# Shaping a minibinder for PTS sugar transporter subunit IIA

A histidine on a strand, set among helices and loops, marks the binding site on PTS sugar transporter subunit IIA from Vagococcus. A 70-residue minibinder meets this site mainly through its second and third helices. All structures and binding outcomes here are computed, not measured.

Target: MTTMINQETVFLAVDVPAHNKIDALTLISQKISQVTSLSADELAAGFTAREALSTTGFGSGFAIPHTKIKAGSGLVAFFRFSQPIQWEAMDDQPVTTAIALVMPETDESNLHLKMIAKLARLLMHEDFINTLDSLTTERAISEYLNQKLED

Starting binder: NNKLTKKEKDELIEEKMDRAEELGDKKESSKDPEKYRKIFRRRMNIVLRLLEGNDEAILEALDEFIEELQ

Co-folded model of the target and the binder:
């Protein structure tokens, strides 16, 4: 399993000056590209194309932008913004946290799909959200998410 | 279940969605159950799009969620 979140893909205090989802997706793509071999332009195009179909804003301050890539093992990246972002979320609340999902286009074992499904189910529970929101370091966040996704 | 037609799989997915929604309504003690139902459907539709084309993963995810709610 190479799609578990690690400290290098946890980004805190992320500033998006215009406070909108398109600028946030562009910045998310740049940050992921800085710590991987993935193209920022390709990621931004993918995230934006997916977002154009319907919002990825789940509610309770969370969004899960996602896209597929043609090569690579995929990854999960965590973003906590320094200010709320307008995301047109389902509960009409702004987004303070984005969990970005980059998925391989071919996933024969379905391990990435199962992990993504588990993350989405966890986000349905207030106790998970409240615990995650209480964590303030890249290490604590990545360790908690890995523990919950491994269960 | 692997022998089900696509239509039968779609019906089973919807049945499990309804079941999870019903269980969540009953378990929600600190929130408006009607708000929970609206959010549940919208959020699950995002999950279904993530898992598009893999009905087995969708059914497994719903079964696990139903178990968590019981």
């Amino acid at each position: 399993m190479t799609t578990m979140i690690n400290q290098e893909t946890v980004f805190l205090a992320v500033d998006v000056p215009a406070h909108n989802k398109i600028d946030a997706l562009t910045l998310i793509s740049q940050k992921i590209s800085q710590v991987t071999s993935l193209s920022a332009d390709e990621l931004a195009a993918g995230f934006t194309a997916r977002e154009a179909l319907s919002t990825t804003g789940f509610g309770s301050g969370f969004a899960i932008p996602h896209t597929k890539i043609k090569a690579g093992s995929g990854l999960v990246a965590f973003f906590r913004f320094s200010q709320p972002i307008q995301w047109e979320a389902m509960d009409d609340q702004p987004v303070t946290t984005a969990i970005a999902l980059v998925m391989p286009e071919t996933d024969e074992s379905n391990l990435h799909l199962k992990m993504i499904a588990k993350l989405a189910r966890l986000l349905m529970h207030e106790d998970f959200i409240n615990t995650l929101d209480s964590l303030t370091t890249e290490r604590a966040i990545s360790e908690y998410l890995n523990q919950k996704l491994e269960d | 279940n692997n022998k089900l037609t696509k239509k039968e799989k779609d019906e089973l997915i919807e049945e499990k969605m309804d079941r999870a929604e019903e269980l969540g309504d009953k378990k929600e003690s600190s929130k408006d159950p009607e708000k929970y139902r609206k959010i549940f459907r919208r959020r699950m539709n995002i999950v279904l799009r993530l898992l598009e084309g893999n009905d087995e993963a969708i059914l497994e995810a719903l079964d696990e969620f139903i178990e968590e709610l019981q």

Each mutant is built on, and compared with, the best binder so far, called the template. Changed residues always belong to the binder.

## Helix 2 and its neighbours

What is the impact of Ser30 to Asn, Arg43 to Lys and Leu51 to Ala? Loop residue Ser30 has no lasting contact. Arg43 touches target Phe58 and Met124 and hydrogen-bonds to Ser60; Leu51 touches target Leu113 and Ala117.

Result: Predicted binding decreases. No reliable pose emerges, and no single change can be blamed.

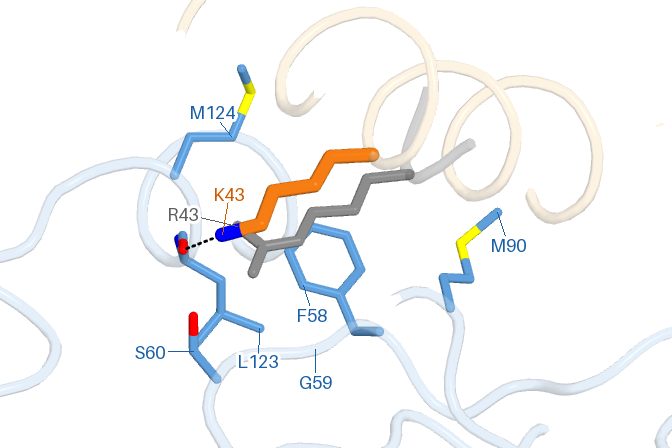
Arg43 to Lys (old side chain gray, new orange) near target Phe58, Ser60 and Met124 (blue). Each close-up shows one of several predicted models, with close polar atoms joined by dashes; the text goes by what most predictions agree on, which may be fewer bonds.

Could Ile39 to Tyr, Phe40 to Met and Leu51 to Ile weaken the interaction? Ile39 lacks a steady partner, Phe40 meets target Met124, and Leu51 meets target Leu113 and Ala117.

Result: Yes, they likely weaken it. The binder's placement is too uncertain to show why.

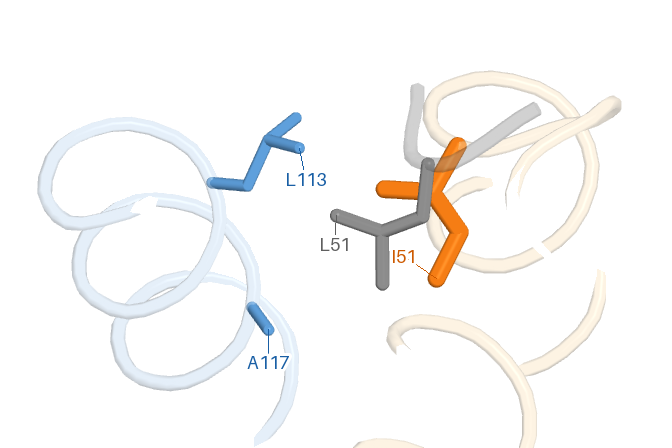
Leu51 to Ile near target Leu113 and Ala117.

Do Val47 to Gly, Leu50 to Tyr and Phe65 to Tyr leave affinity intact? Val47 touches target Ala120; Leu50, target His66 and Ile116; and Phe65, on helix 3, target Arg121 and Met124.

Result: No, predicted affinity drops, with no dependable pose. Glycine may loosen the helix, or the new hydroxyls may resist burial.

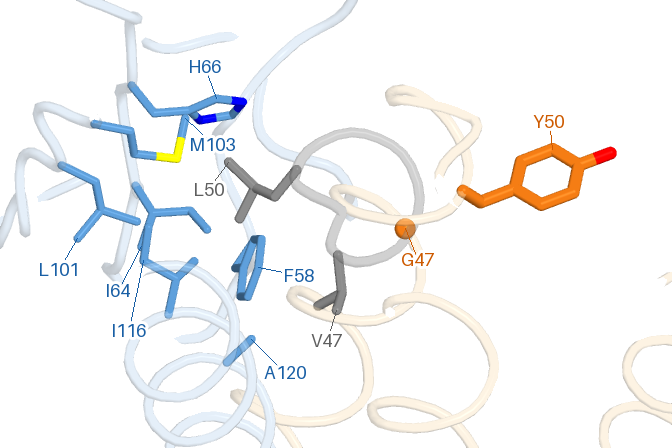
Leu50 to Tyr and Val47 to Gly near target His66, Ile116 and Ala120.

Is Leu50 to Ile, against target His66 and Ile116, better, worse or the same as the template?

Result: About the same, as modelled. Isoleucine keeps both partners and adds target Ile64 and Met103, so a similar hydrophobic group apparently serves.

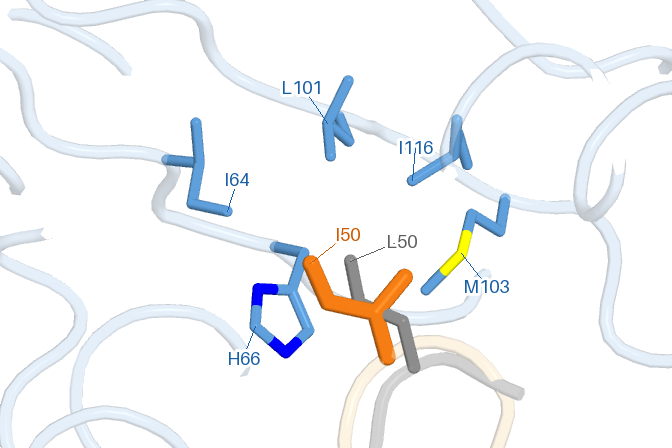
Leu50 to Ile near target Ile64, His66 and Ile116.

How does Phe40 to Tyr, at the contact with target Met124, affect binding?

Result: Computed binding decreases, and the pose becomes uncertain. The added hydroxyl may suit this nonpolar contact poorly.

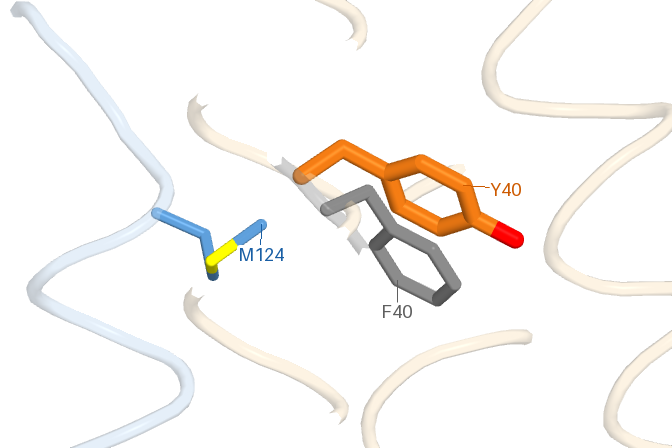
Phe40 to Tyr near target Met124.

Could Val47 to Met, facing target Ala120, weaken the interaction?

Result: Unlikely; it is predicted to strengthen it, and Met47 joins the template. The Ala120 contact stays, and binder Glu68 gains a salt bridge to target Arg121. Small Ala120 probably leaves room for a longer, flexible side chain.

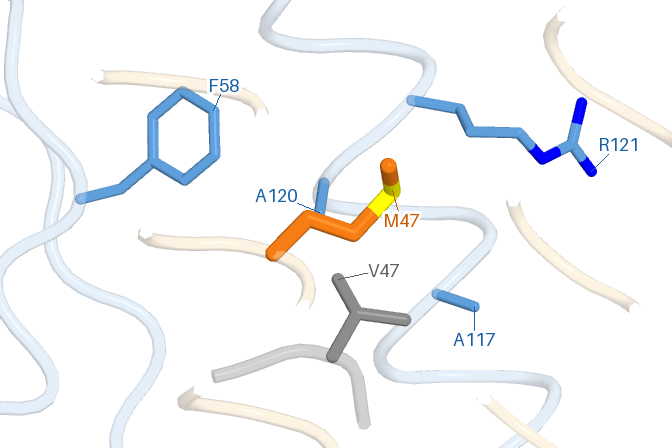
Val47 to Met near target Ala117, Ala120 and Arg121.

## Along the target helix from Leu113 to Met124

Does Ala57 to Val, on helix 3 against target Leu113, leave affinity unchanged?

Result: No, predicted affinity actually increases, and Val57 is kept. It reaches target Asn110 as well as Leu113, probably filling space that alanine leaves empty.

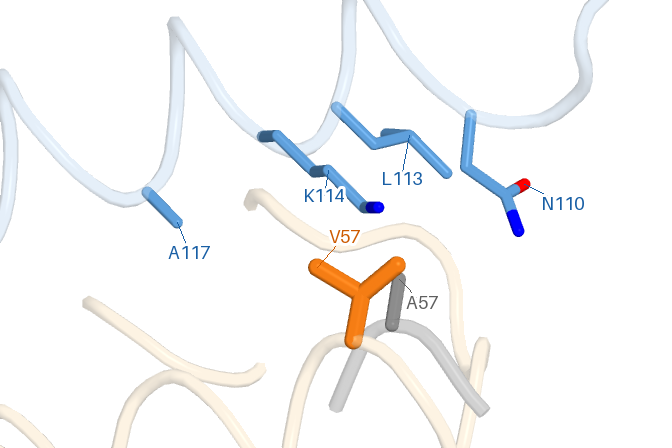
Ala57 to Val near target Asn110 and Leu113.

Is Leu51 to Phe better, worse or the same? In this template, Leu51 rests on target Ile116 and Ala117.

Result: Far worse, by prediction. The ring adds target Leu113, but binder Met47 loses target Arg121 and binder Arg42 loses its salt bridge to target Asp92. The extra bulk may shift the binder.

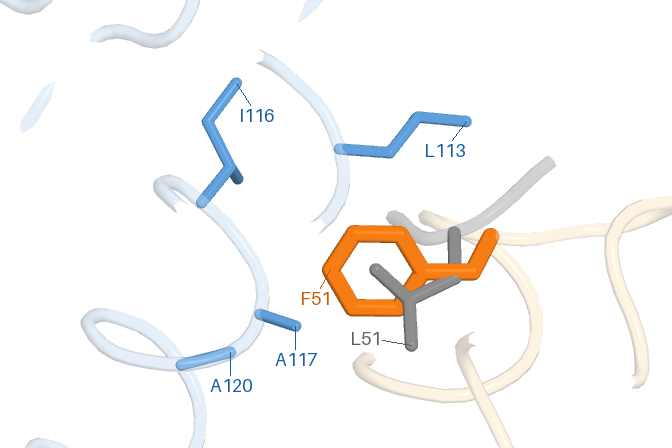
Leu51 to Phe near target Leu113, Ile116 and Ala117.

What is the impact of Glu64 to Asp, where helix 3 forms a salt bridge with target Arg121?

Result: Predicted binding is essentially unaffected. Aspartate keeps the bridge, suggesting that charge matters more than length. The template retains Glu64.

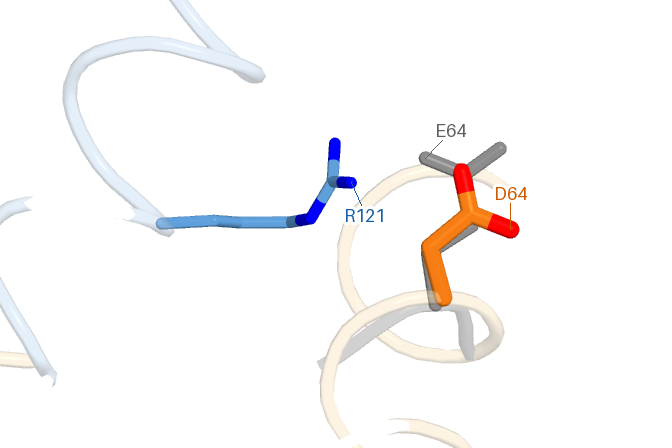
Glu64 to Asp near target Arg121.

Could Phe40 to Trp, Asn54 to His and Phe65 to Leu weaken the interaction? Phe40 grazes target Met124, loop residue Asn54 hydrogen-bonds to target Asn110 and touches Leu113, and Phe65 covers target Met124 and His125.

Result: Unlikely; binding is expected to stay similar, so the template stands. Trp40 and Leu65 meet target Met124, while His54 keeps only Leu113. Gains and losses may cancel.

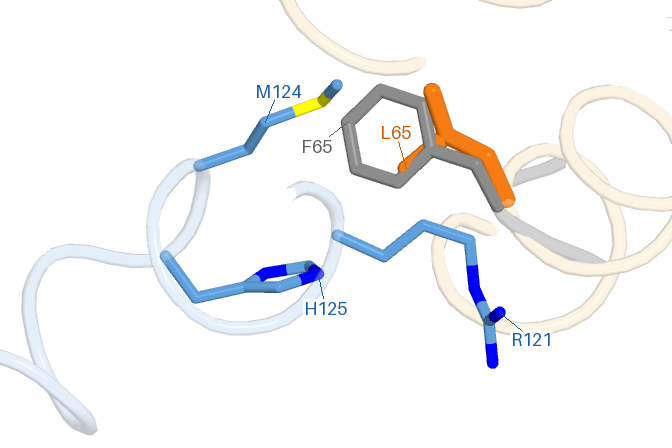
Phe65 to Leu near target Met124 and His125.

## The binder's loops and the flanks of the site

Do Glu52 to Arg, Ala61 to Lys and Glu68 to Asp leave affinity intact? Loop residue Glu52 pairs with target Arg50. On helix 3, Ala61 brushes target Ala117 and Arg121, and Glu68 bonds to target Arg121 and His125.

Result: No, predicted affinity drops sharply, with no trustworthy pose. The target's arginines plausibly repel the new positive charges.

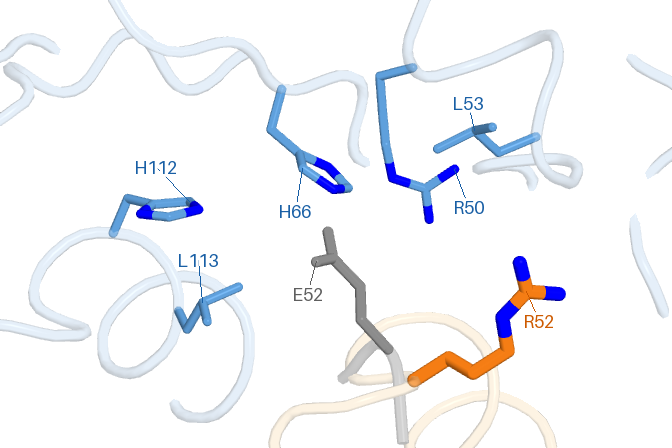
Glu52 to Arg near target Arg50 and Leu113.

Is Glu28 to Leu, at a loop position without lasting target contact, better, worse or the same?

Result: Much worse, as computed. Leucine reaches target His125, which binder Phe65 loses. The new contact may pull the binder out of position.

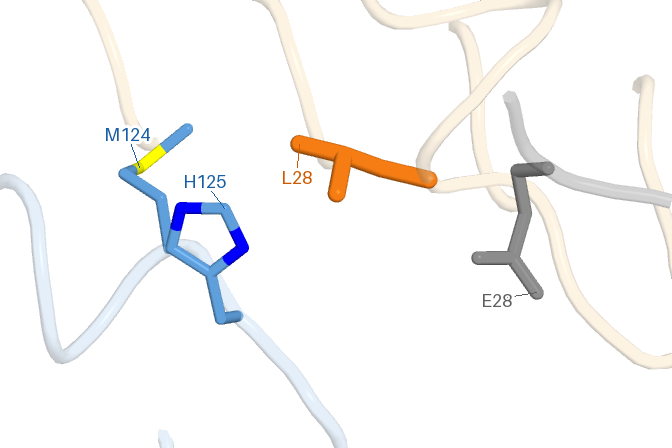
Glu28 to Leu near target Met124 and His125.

How do Arg43 to Gly, Ile46 to Ala and Leu51 to Val, all on helix 2, affect binding? Arg43 touches target Met124 and hydrogen-bonds to the Leu123 backbone. Ile46 meets target Phe58 and Met90; Leu51, target Ile116 and Ala117.

Result: Predicted binding increases, and all three enter the template. Gly43 makes only faint contact, Ala46 keeps Phe58, and Val51 adds target Leu113. Binder Lys35, Tyr36 and Ile39 now engage target Glu126. Smaller side chains may let the helix settle closer, though no change can be credited alone.

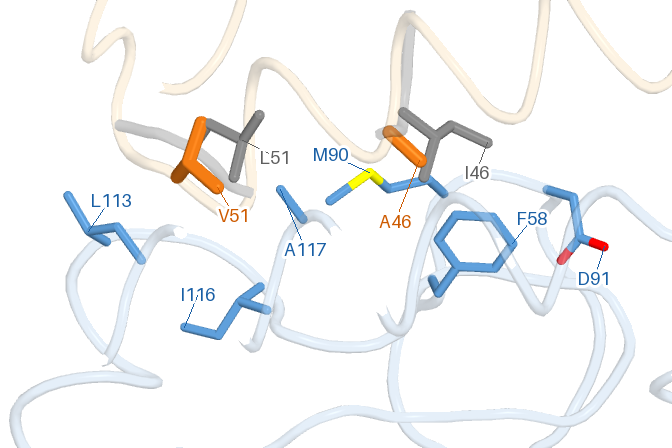
Leu51 to Val and Ile46 to Ala near target Phe58, Leu113 and Ile116.

## Around target Met124, His125 and Glu126

Could Met17 to Phe, Phe40 to Trp and Asn54 to His weaken the interaction? Met17, on helix 1, has no regular target partner; Phe40 touches target Met124, and Asn54 target Leu113.

Result: Yes, weaker binding is predicted. Phe17 stays unengaged, His54 keeps Leu113, and Trp40 adds target His125. Binder Tyr36 loses its hydrogen bond to target Glu126, which may contribute.

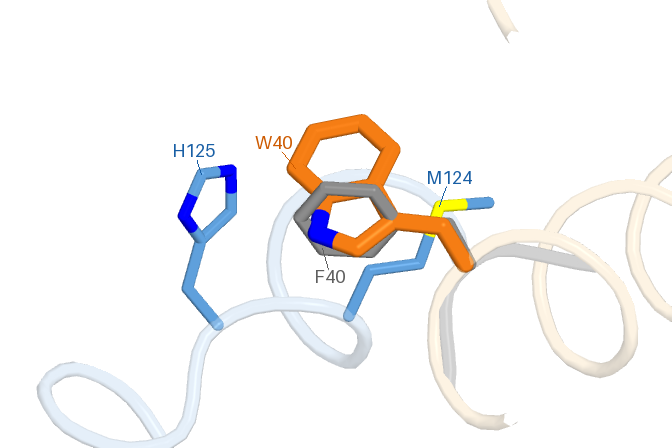
Phe40 to Trp near target Met124 and His125.

Does Phe40 to Trp alone, against target Met124, leave affinity intact?

Result: No, computed affinity falls steeply. Tryptophan again adds target His125, while binder Tyr36 and Ile39 lose target Glu126. The large ring, tolerated in a combination on an earlier template, may no longer have room.

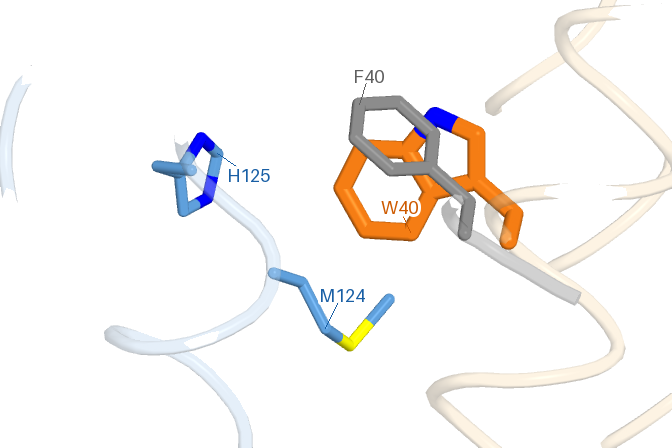
Phe40 to Trp beside target Met124 and His125.

Is Ile39 to Lys better, worse or the same? Ile39 now lies against target Met124 and Glu126.

Result: Worse, as modelled. Lys39 forms a salt bridge with Glu126, but binder Lys35 and Tyr36 lose their bonds to it, suggesting competition for one carboxylate.

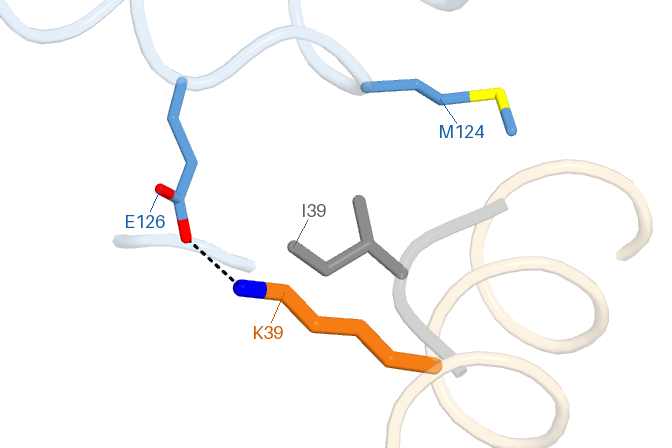
Ile39 to Lys near target Met124 and Glu126.

What is the impact of Lys35 to Asn, Asn54 to Val and Phe65 to Lys? Lys35 pairs with target Glu126, Asn54 touches target Leu113, and Phe65 covers target Arg121, Met124 and His125.

Result: Predicted binding decreases greatly, and no clear pose forms. Removing a salt bridge and placing positive charge beside Arg121 are both possible causes.

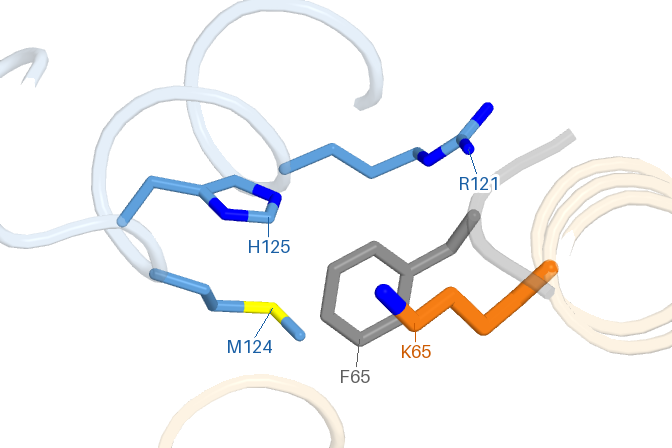
Phe65 to Lys near target Arg121, Met124 and His125.

Could Glu68 to His weaken the interaction? Glu68 forms a salt bridge with target Arg121 and a hydrogen bond with His125.

Result: Yes, it is expected to weaken it greatly. His68 holds neither partner, probably because it lacks the negative charge.

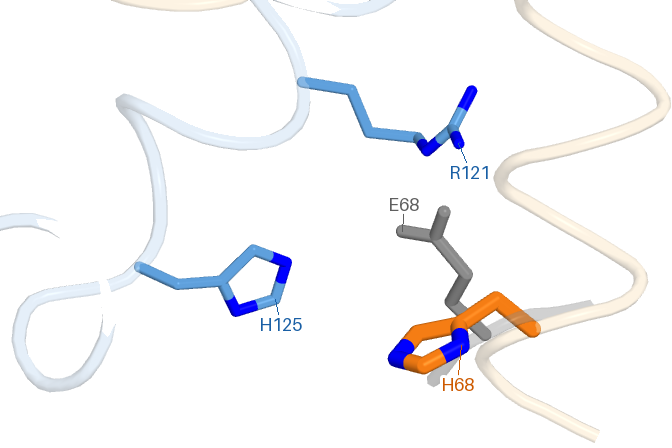
Glu68 to His near target Arg121 and His125.

## The whole interface

The best design carries Arg43 to Gly, Ile46 to Ala, Val47 to Met, Leu51 to Val and Ala57 to Val. It is predicted to bind far better than the starting binder, with a confidently modelled interface.

Final binder: NNKLTKKEKDELIEEKMDRAEELGDKKESSKDPEKYRKIFRRGMNAMLRLVEGNDEVILEALDEFIEELQ

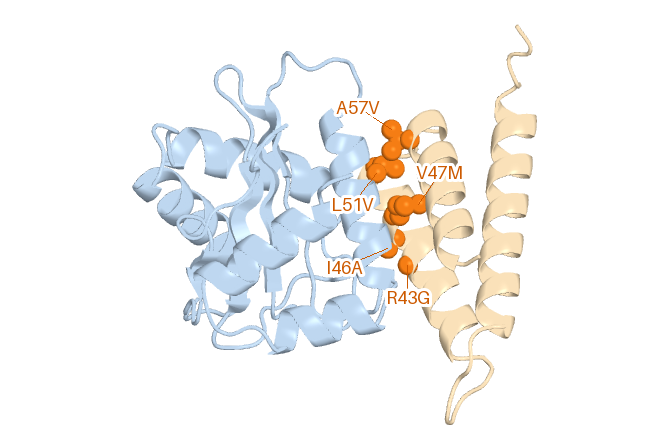
The final complex, with the target pale blue, the binder pale orange and changed side chains as orange spheres.

The predictions favor a fitted hydrophobic centre: binder Met47 over target Ala117 and Ala120, Leu50 against target Phe58 and Ile116, and Val51 and Val57 around target Leu113. Small residues at binder positions 43 and 46 are favored in combination with Val51. Binder Ile39, Phe40 and Phe65 surround target Met124.

At the rim, they favor complementary polar groups: binder Lys35 and Tyr36 for target Glu126, Glu52 for target Arg50, and Glu68 plus an acid at position 64 for target Arg121. On the binder, they argue against phenylalanine at 51, tyrosine or tryptophan at 40, leucine at 28, lysine at 39, histidine at 68 and, less certainly, positive charges facing the target's arginines.